# Designing a minibinder against a protein-tyrosine-phosphatase

The target is a protein-tyrosine-phosphatase from Eubacteriales.

Target sequence: MINVAFVCMGNICRSPMAELIFKKMVKERGLELSFRITSFATHDCEEGNPIYPPAKKTLSEHGIIGGHTAKQISLADVKNNDYILVMDSSNLFDLLRLTGGEYGAKILKLCSFTSHPRDVADPWYTRDFEKAYRDIYDGCECFLDYLLKEKKEAFTDDKYH

Starting binder: NLLERLRNIKNFEELREFMEEFAEKFSEKLSKEFIKELMEVFVDTAHRLVLKEDFSREDYRQLIEMYEYFESLLQ

Predicted complex (target, then binder):
């Protein structure tokens, strides 16, 4: 079981998109039972709110349906996950400050796993939800490939699909 | 060229040395857009090093200070 949490500032656009994209991706590979996948916010500004409608629309255009309720990340949430994947540099350093660096090795920027390391731009401001989707998909795919190479033995007991 | 030097850093010691040189010689002469680009490369370089090395808690504290330095240049 690999526990993965996606994090952005408000947990209504990028990180719930990443959560739902990655859930579909692992399911398509027959690995759904190998993962526990969640998402959180660095801040409480959207606490309790659902996926922002344009993000939800973009997901549905890619065949992805799902619900979500925004929640601010706690120290316990950091401790309980194997990987904390953030969308941008600001998210990364918000969490490094929250933890005082203690859990730094598990807090990683999603698109730093790609061949073109970058931030996932906040579509709240850019208004480009399709680009956010594609950047997140790219990061999730590269992250899963990284896990399959580096953590092969975590998947040897999977018989599920 | 400065981006490529940062991108090709091989360990935390080299990263620290780069940041000291950057603060001393370059920081006042660069546009905010270029500083933002350096910040992105800095974070991605740090990410690569974390995957290859065991960073101490002190190393992470220094990373936080380096990032905050970049933030101060944008204000």
């Amino acid at each position: 079981m690999i526990n993965v949490a996606f994090v952005c500032m408000g947990n209504i656009c990028r990180s719930p998109m990443a959560e739902l994209i990655f859930k579909k991706m692992v399911k398509e590979r027959g690995l759904e039972l190998s993962f526990r996948i969640t998402s959180f916010a660095t801040h409480d500004c959207e606490e309790g709110n659902p996926i922002y409608p344009p993000a939800k629309k973009t997901l549905s255009e890619h065949g992805i349906i799902g619900g979500h309720t925004a929640k601010q990340i706690s120290l316990a949430d950091v401790k309980n996950n194997d990987y904390i994947l953030v969308m941008d540099s600001s998210n990364l350093f918000d969490l490094l400050r929250l933890t005082g660096g203690e859990y730094g090795a598990k807090i990683l920027k999603l698109c730093s796993f790609t061949s073109h390391p970058r931030d996932v731009a906040d579509p709240w401001y850019t208004r480009d939800f399709e680009k956010a989707y594609r950047d997140i998909y790219d990061g999730c795919e590269c992250f899963l490939d990284y896990l399959l190479k580096e953590k092969k033995e975590a998947f040897t007991d999977d018989k599920y699909h | 060229n400065l981006l490529e030097r940062l991108r090709n850093i091989k360990n935390f010691e080299e990263l620290r040395e780069f940041m000291e040189e950057f603060a001393e010689k370059f920081s006042e002469k660069l546009s905010k857009e270029f500083i933002k680009e350096l910040m992105e490369v800095f974070v991605d370089t740090a990410h690569r090093l974390v995957l290859k090395e065991d960073f101490s808690r002190e190393d992470y504290r220094q990373l936080i200070e380096m990032y905050e330095y970049f933030e101060s240049l944008l204000q």

All structures and binding effects here are computed estimates, untested by experiment.

## E68D and E71Q

Q: Are the binder changes E68D and E71Q predicted to be good or bad for binding?

A: Neither. On helix 4, the shorter D68 keeps the salt bridge to target R97, while Q71 loses it, so one acidic partner may suffice. The starting binder remains the working design.

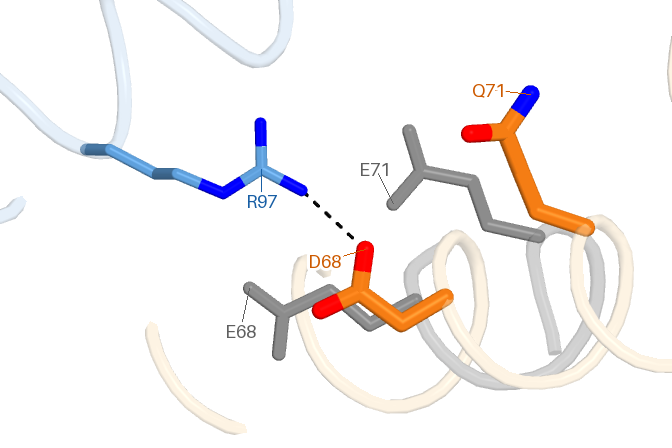
E68D and E71Q beside target R97, with old side chains gray, new ones orange and target residues blue. Throughout, dashed lines are the polar contacts of just the one model drawn; the text counts only contacts that most of the models share.

## V41I and H47T

Q: Gain, loss or no change in modeled binding from V41I and H47T?

A: Gain, and both helix 3 changes are kept. H47 lies against target L108, S112 and F113, whereas T47 meets only S112. Position 41 stays off the interface. A smaller residue at 47 may fit better, but either change could be responsible.

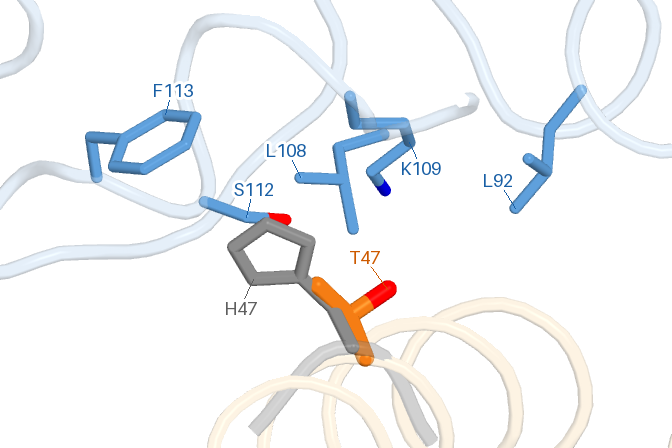
H47T among target L92, L108, K109, S112 and F113.

## A46V

Q: Is A46V expected to make this binder stickier to the target?

A: Yes, much stickier, and V46 joins the working design. Neither residue holds a target contact, but binder E40, along the same helix, now reaches target R118 and forms backbone hydrogen bonds with K109 and D119. Valine may help indirectly by adjusting how helix 3 sits.

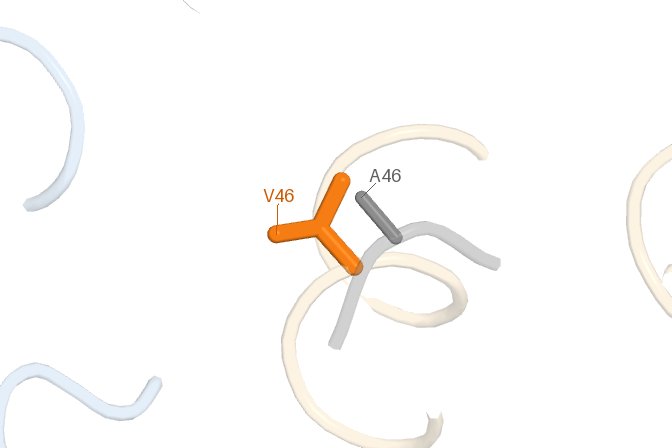
A46V, with no target residue close enough to draw.

## L63F

Q: Good or bad for predicted binding: L63F?

A: Very bad, so L63 stays. On helix 4, leucine rests against target F93, which phenylalanine only grazes. Binder T47 loses a hydrogen bond to the target's K109 backbone, while Y60 and I64 part from target L96 and R97, respectively. The larger ring probably unsettles the fit.

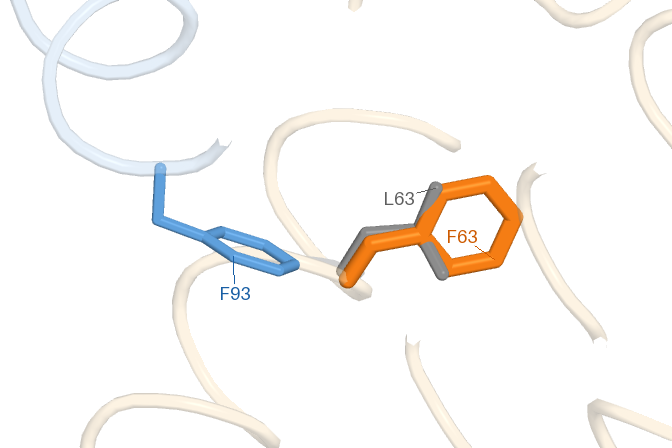
L63F beside target F93.

## R48Y

Q: Gain, loss or no change in computed affinity from R48Y?

A: A large loss, so R48 stays. Neither residue at this helix 3 position engages the target, and binder V50 even gains contact with target A105 and L108. The contacts do not explain the loss.

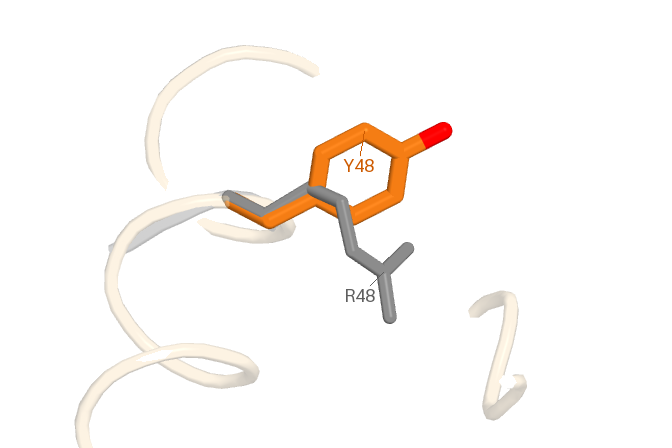
R48Y, with no target residue near enough to show.

## E53Q and E68S

Q: Do E53Q and E68S make the modeled binder stickier?

A: Yes, stickier, and both carry forward. S68 replaces the salt bridge to target R97 with a hydrogen bond, and neighboring binder Y67 now touches target S90 and bonds to its backbone. Loop position 53 stays out of contact. Serine may let helix 4 settle better, though its effect cannot be separated from that of E53Q.

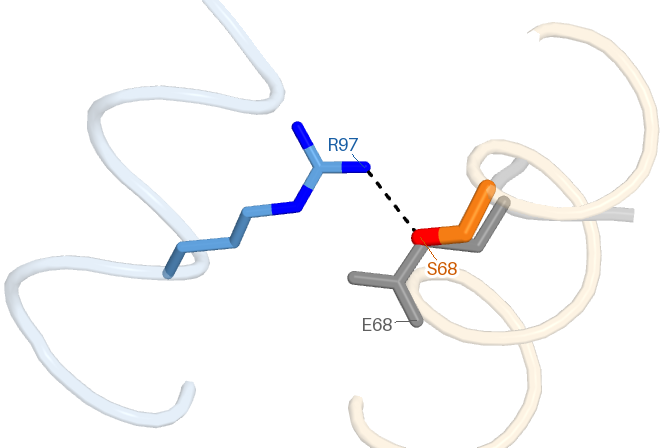
E68S beside target R97.

## D44P and T47L

Q: Are D44P and T47L good or bad for expected binding?

A: Very bad, and both are dropped. In the working design, D44 forms a salt bridge with target K109 and hydrogen bonds to S112 and the R118 backbone, while binder T47 bonds to the K109 backbone. The new design cannot be placed reliably on the target. Neither new side chain can make such bonds, and proline may also distort helix 3.

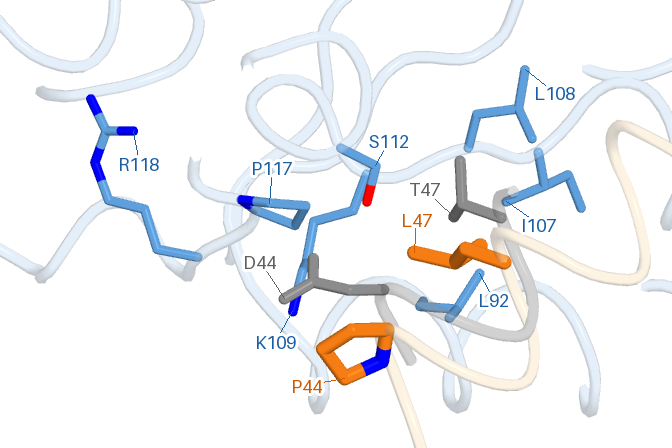
D44P and T47L near target L108, K109, S112, P117 and R118.

## I35V

Q: Is a gain, a loss or no change predicted from I35V?

A: Essentially no change, so I35 stays. Neither residue makes lasting contact with the target, and valine preserves the branched, hydrophobic character of isoleucine.

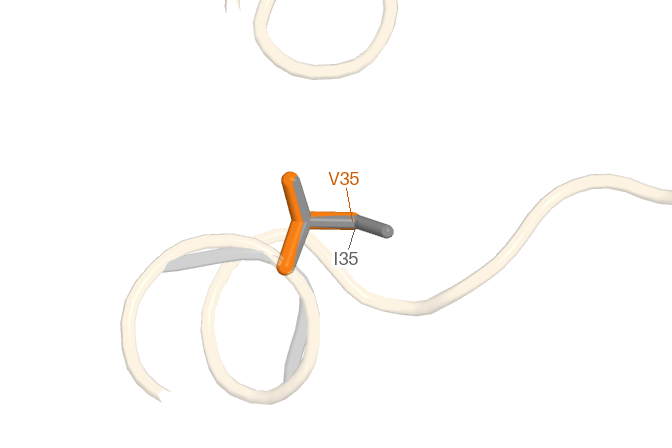
I35V, with no target residue within drawing range.

## R57Q

Q: Is the binder predicted to be stickier with R57Q?

A: No, about equally sticky, so R57 stays. On helix 4, contact with target E102 gives way to a hydrogen bond to the G100 backbone, while binder Y67 loses its hold on target S90. These effects may offset each other.

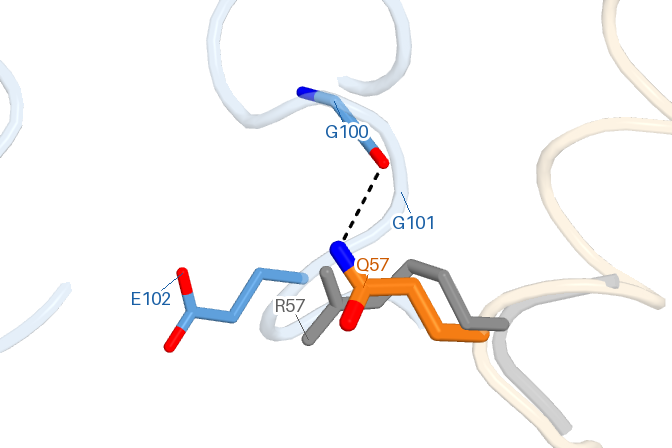
R57Q beside target G100, G101 and E102.

## E40W

Q: Good or bad for modeled binding: E40W?

A: Very bad, so E40 stays. Despite their like charges, binder E40 sits against target D119 and hydrogen-bonds to its backbone. Tryptophan lies against target P117 and R118 without that bond, and binder D44 loses its links to target K109 and S112. The bulky ring appears to disrupt this polar network.

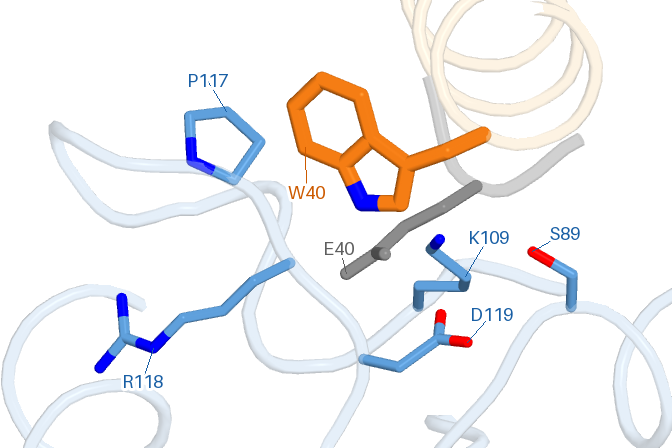
E40W among target S89, K109, P117, R118 and D119.

## L51G and Y67T

Q: Gain, loss or no change in expected affinity from L51G and Y67T?

A: A large loss, and neither is kept. Binder L51 covers target L108 and F113, while binder Y67 covers target S89, S90 and F93. With both shortened, no convincing bound arrangement emerges, plausibly because too much hydrophobic contact is gone.

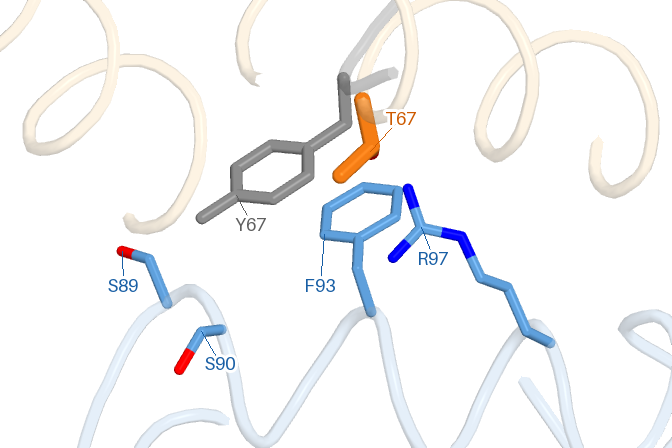
Y67T laid onto the earlier design's pose, near target S89, S90, F93 and R97.

## I35T and R57Q

Q: Are I35T and R57Q expected to make the binder stickier?

A: No, far less sticky, and both are dropped. Q57 only brushes the target's G100–E102 loop, binder E40 and T47 lose hydrogen bonds to target K109, and I64 leaves target R97. Since R57Q alone is neutral, I35T or the combination is implicated. Position 35 stays off the interface, so polar threonine may disturb the binder's own packing.

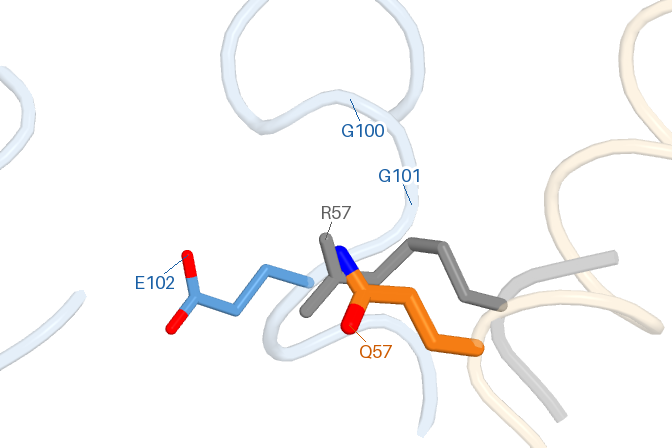
R57Q in this design, near target G100, G101 and E102.

## E40T and L51I

Q: Good or bad for computed binding: E40T with L51I?

A: Bad, so neither is kept. T40 retains the backbone hydrogen bond to target K109 but no longer reaches R118 or D119. I51 still meets target L108 and F113, while binder Y67 loses packing against target S90. Shorter reach at 40 is a plausible cause, though neither change is tested alone.

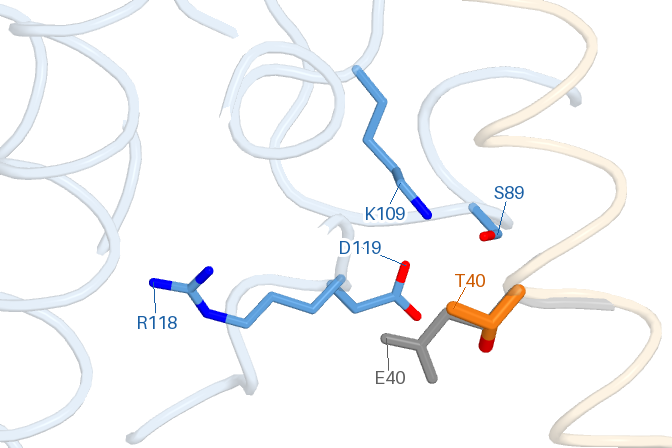
E40T near target S89, K109, R118 and D119.

## R57Q and L63I

Q: Gain, loss or no change in predicted binding from R57Q and L63I?

A: A large loss, and the working design stands. Q57 bonds to the target's E102 backbone, and I63 still touches target F93. Binder Y67 leaves target S90, but that also happens with the neutral R57Q alone, so the contacts explain little. Isoleucine's branching near the backbone may suit helix 4 poorly, at least alongside Q57.

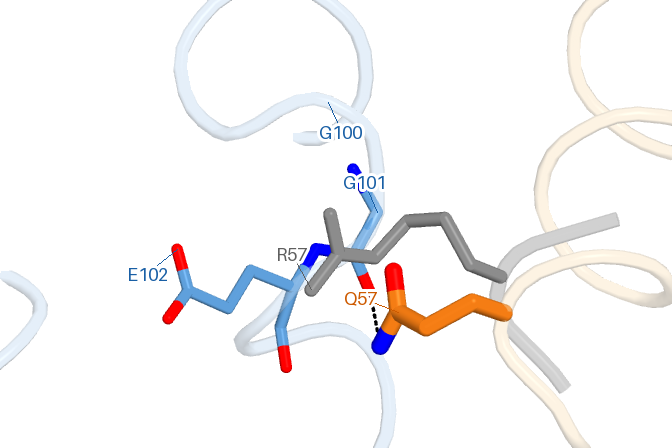
R57Q with target G100, G101 and E102.

## V43F and R57I

Q: Do V43F and R57I make the modeled binder stickier?

A: No, far less sticky, and both are dropped. On helix 3, V43 touches target S89, L92, F93 and K109, whereas F43 keeps only S89 and F93. I57 lies against target G101 and E102. Binder E40 also leaves target R118, and binder L63 and I64 leave F93. Phenylalanine may crowd the interface, though R57I could contribute.

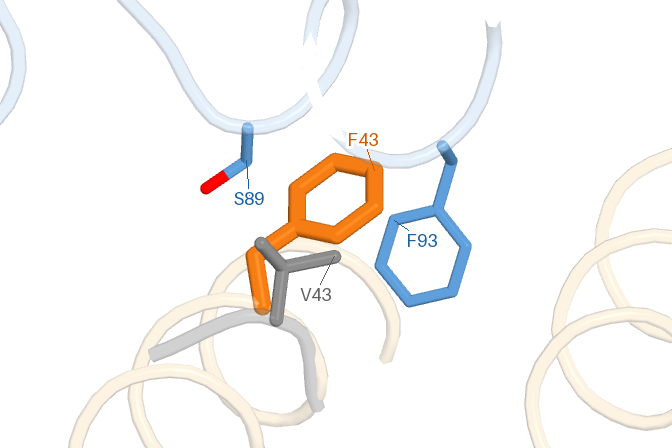
V43F near target S89 and F93, with the old binder laid onto the new pose.

## I64A and S68N

Q: Are I64A and S68N predicted to be good or bad for binding?

A: Very bad, so neither is kept. Binder I64 nestles against target F93, L96 and R97, and binder S68 hydrogen-bonds to R97. The new design has no dependable placement on the target. Alanine probably leaves this patch underfilled, but asparagine may share the blame.

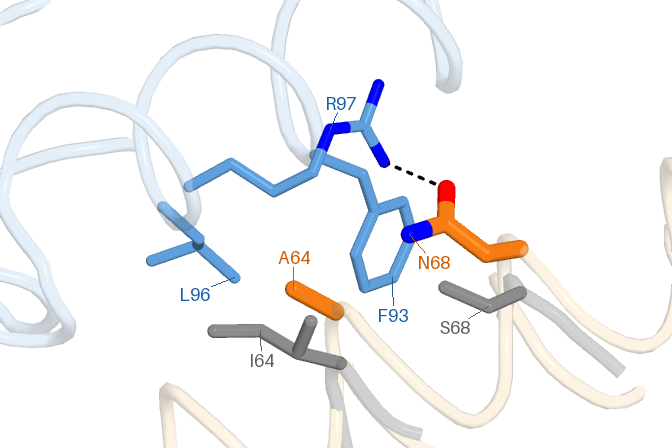
I64A and S68N near target F93, L96 and R97.

## N1S and V43G

Q: Gain, loss or no change in modeled affinity from N1S and V43G?

A: Gain, and both are kept. Valine's packing disappears, and binder L63 and I64 part from target F93. In exchange, binder M39, E40 and G43 form backbone hydrogen bonds with target S89, and binder V46 reaches target L92. Glycine plausibly lets helix 3 approach more closely. Position 1 stays out of contact, though a contribution from N1S is not excluded.

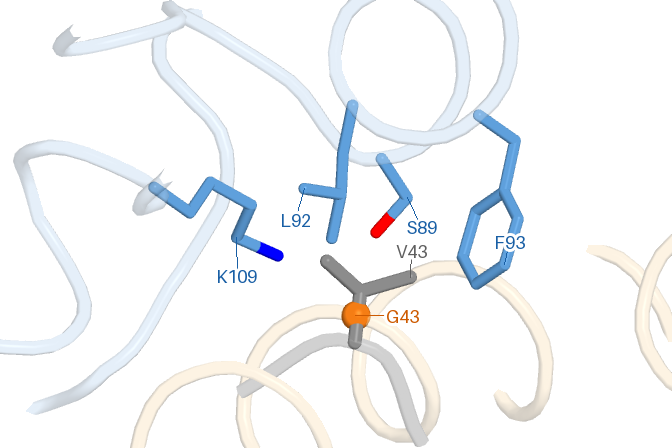
V43G among target S89, L92, F93 and K109.

## What this target wants from a binder

The best design carries N1S, V41I, V43G, A46V, H47T, E53Q and E68S, and is predicted to bind far better than the start.

Final binder: SLLERLRNIKNFEELREFMEEFAEKFSEKLSKEFIKELMEIFGDTVTRLVLKQDFSREDYRQLIEMYSYFESLLQ

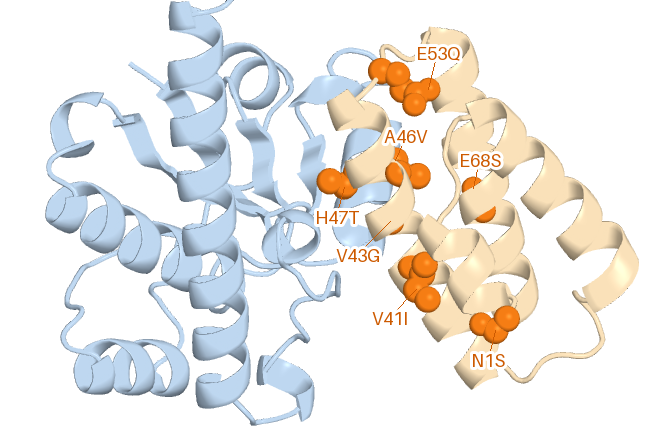
The final complex, with the target pale blue, the binder pale orange and side chains that differ from the start as orange spheres.

On binder helix 3, the predictions favor a close fit with polar anchors: E40 beside target R118 and D119, D44 paired with target K109, and small, polar T47 at the K109 backbone. They also favor glycine at 43 facing target S89, valine at 46 near target L92, and leucine at 51 over target L108 and F113.

On helix 4, the favored designs place aromatic Y60 and Y67 and hydrophobic I64 around target F93 and L96, with leucine retained at 63. Polar S68 and acidic E71 engage target R97, while position 57 tolerates arginine or glutamine.

The predictions argue against large rings at binder positions 40 and 63. Paired changes suggest, less surely, avoiding bulk at 43, nonpolar replacements at 44 and 47, and shorter side chains at 40, 51, 64 and 67. Positions away from the target matter too, with the modeled results favoring a hydrophobic residue at 35 and arginine over tyrosine at 48.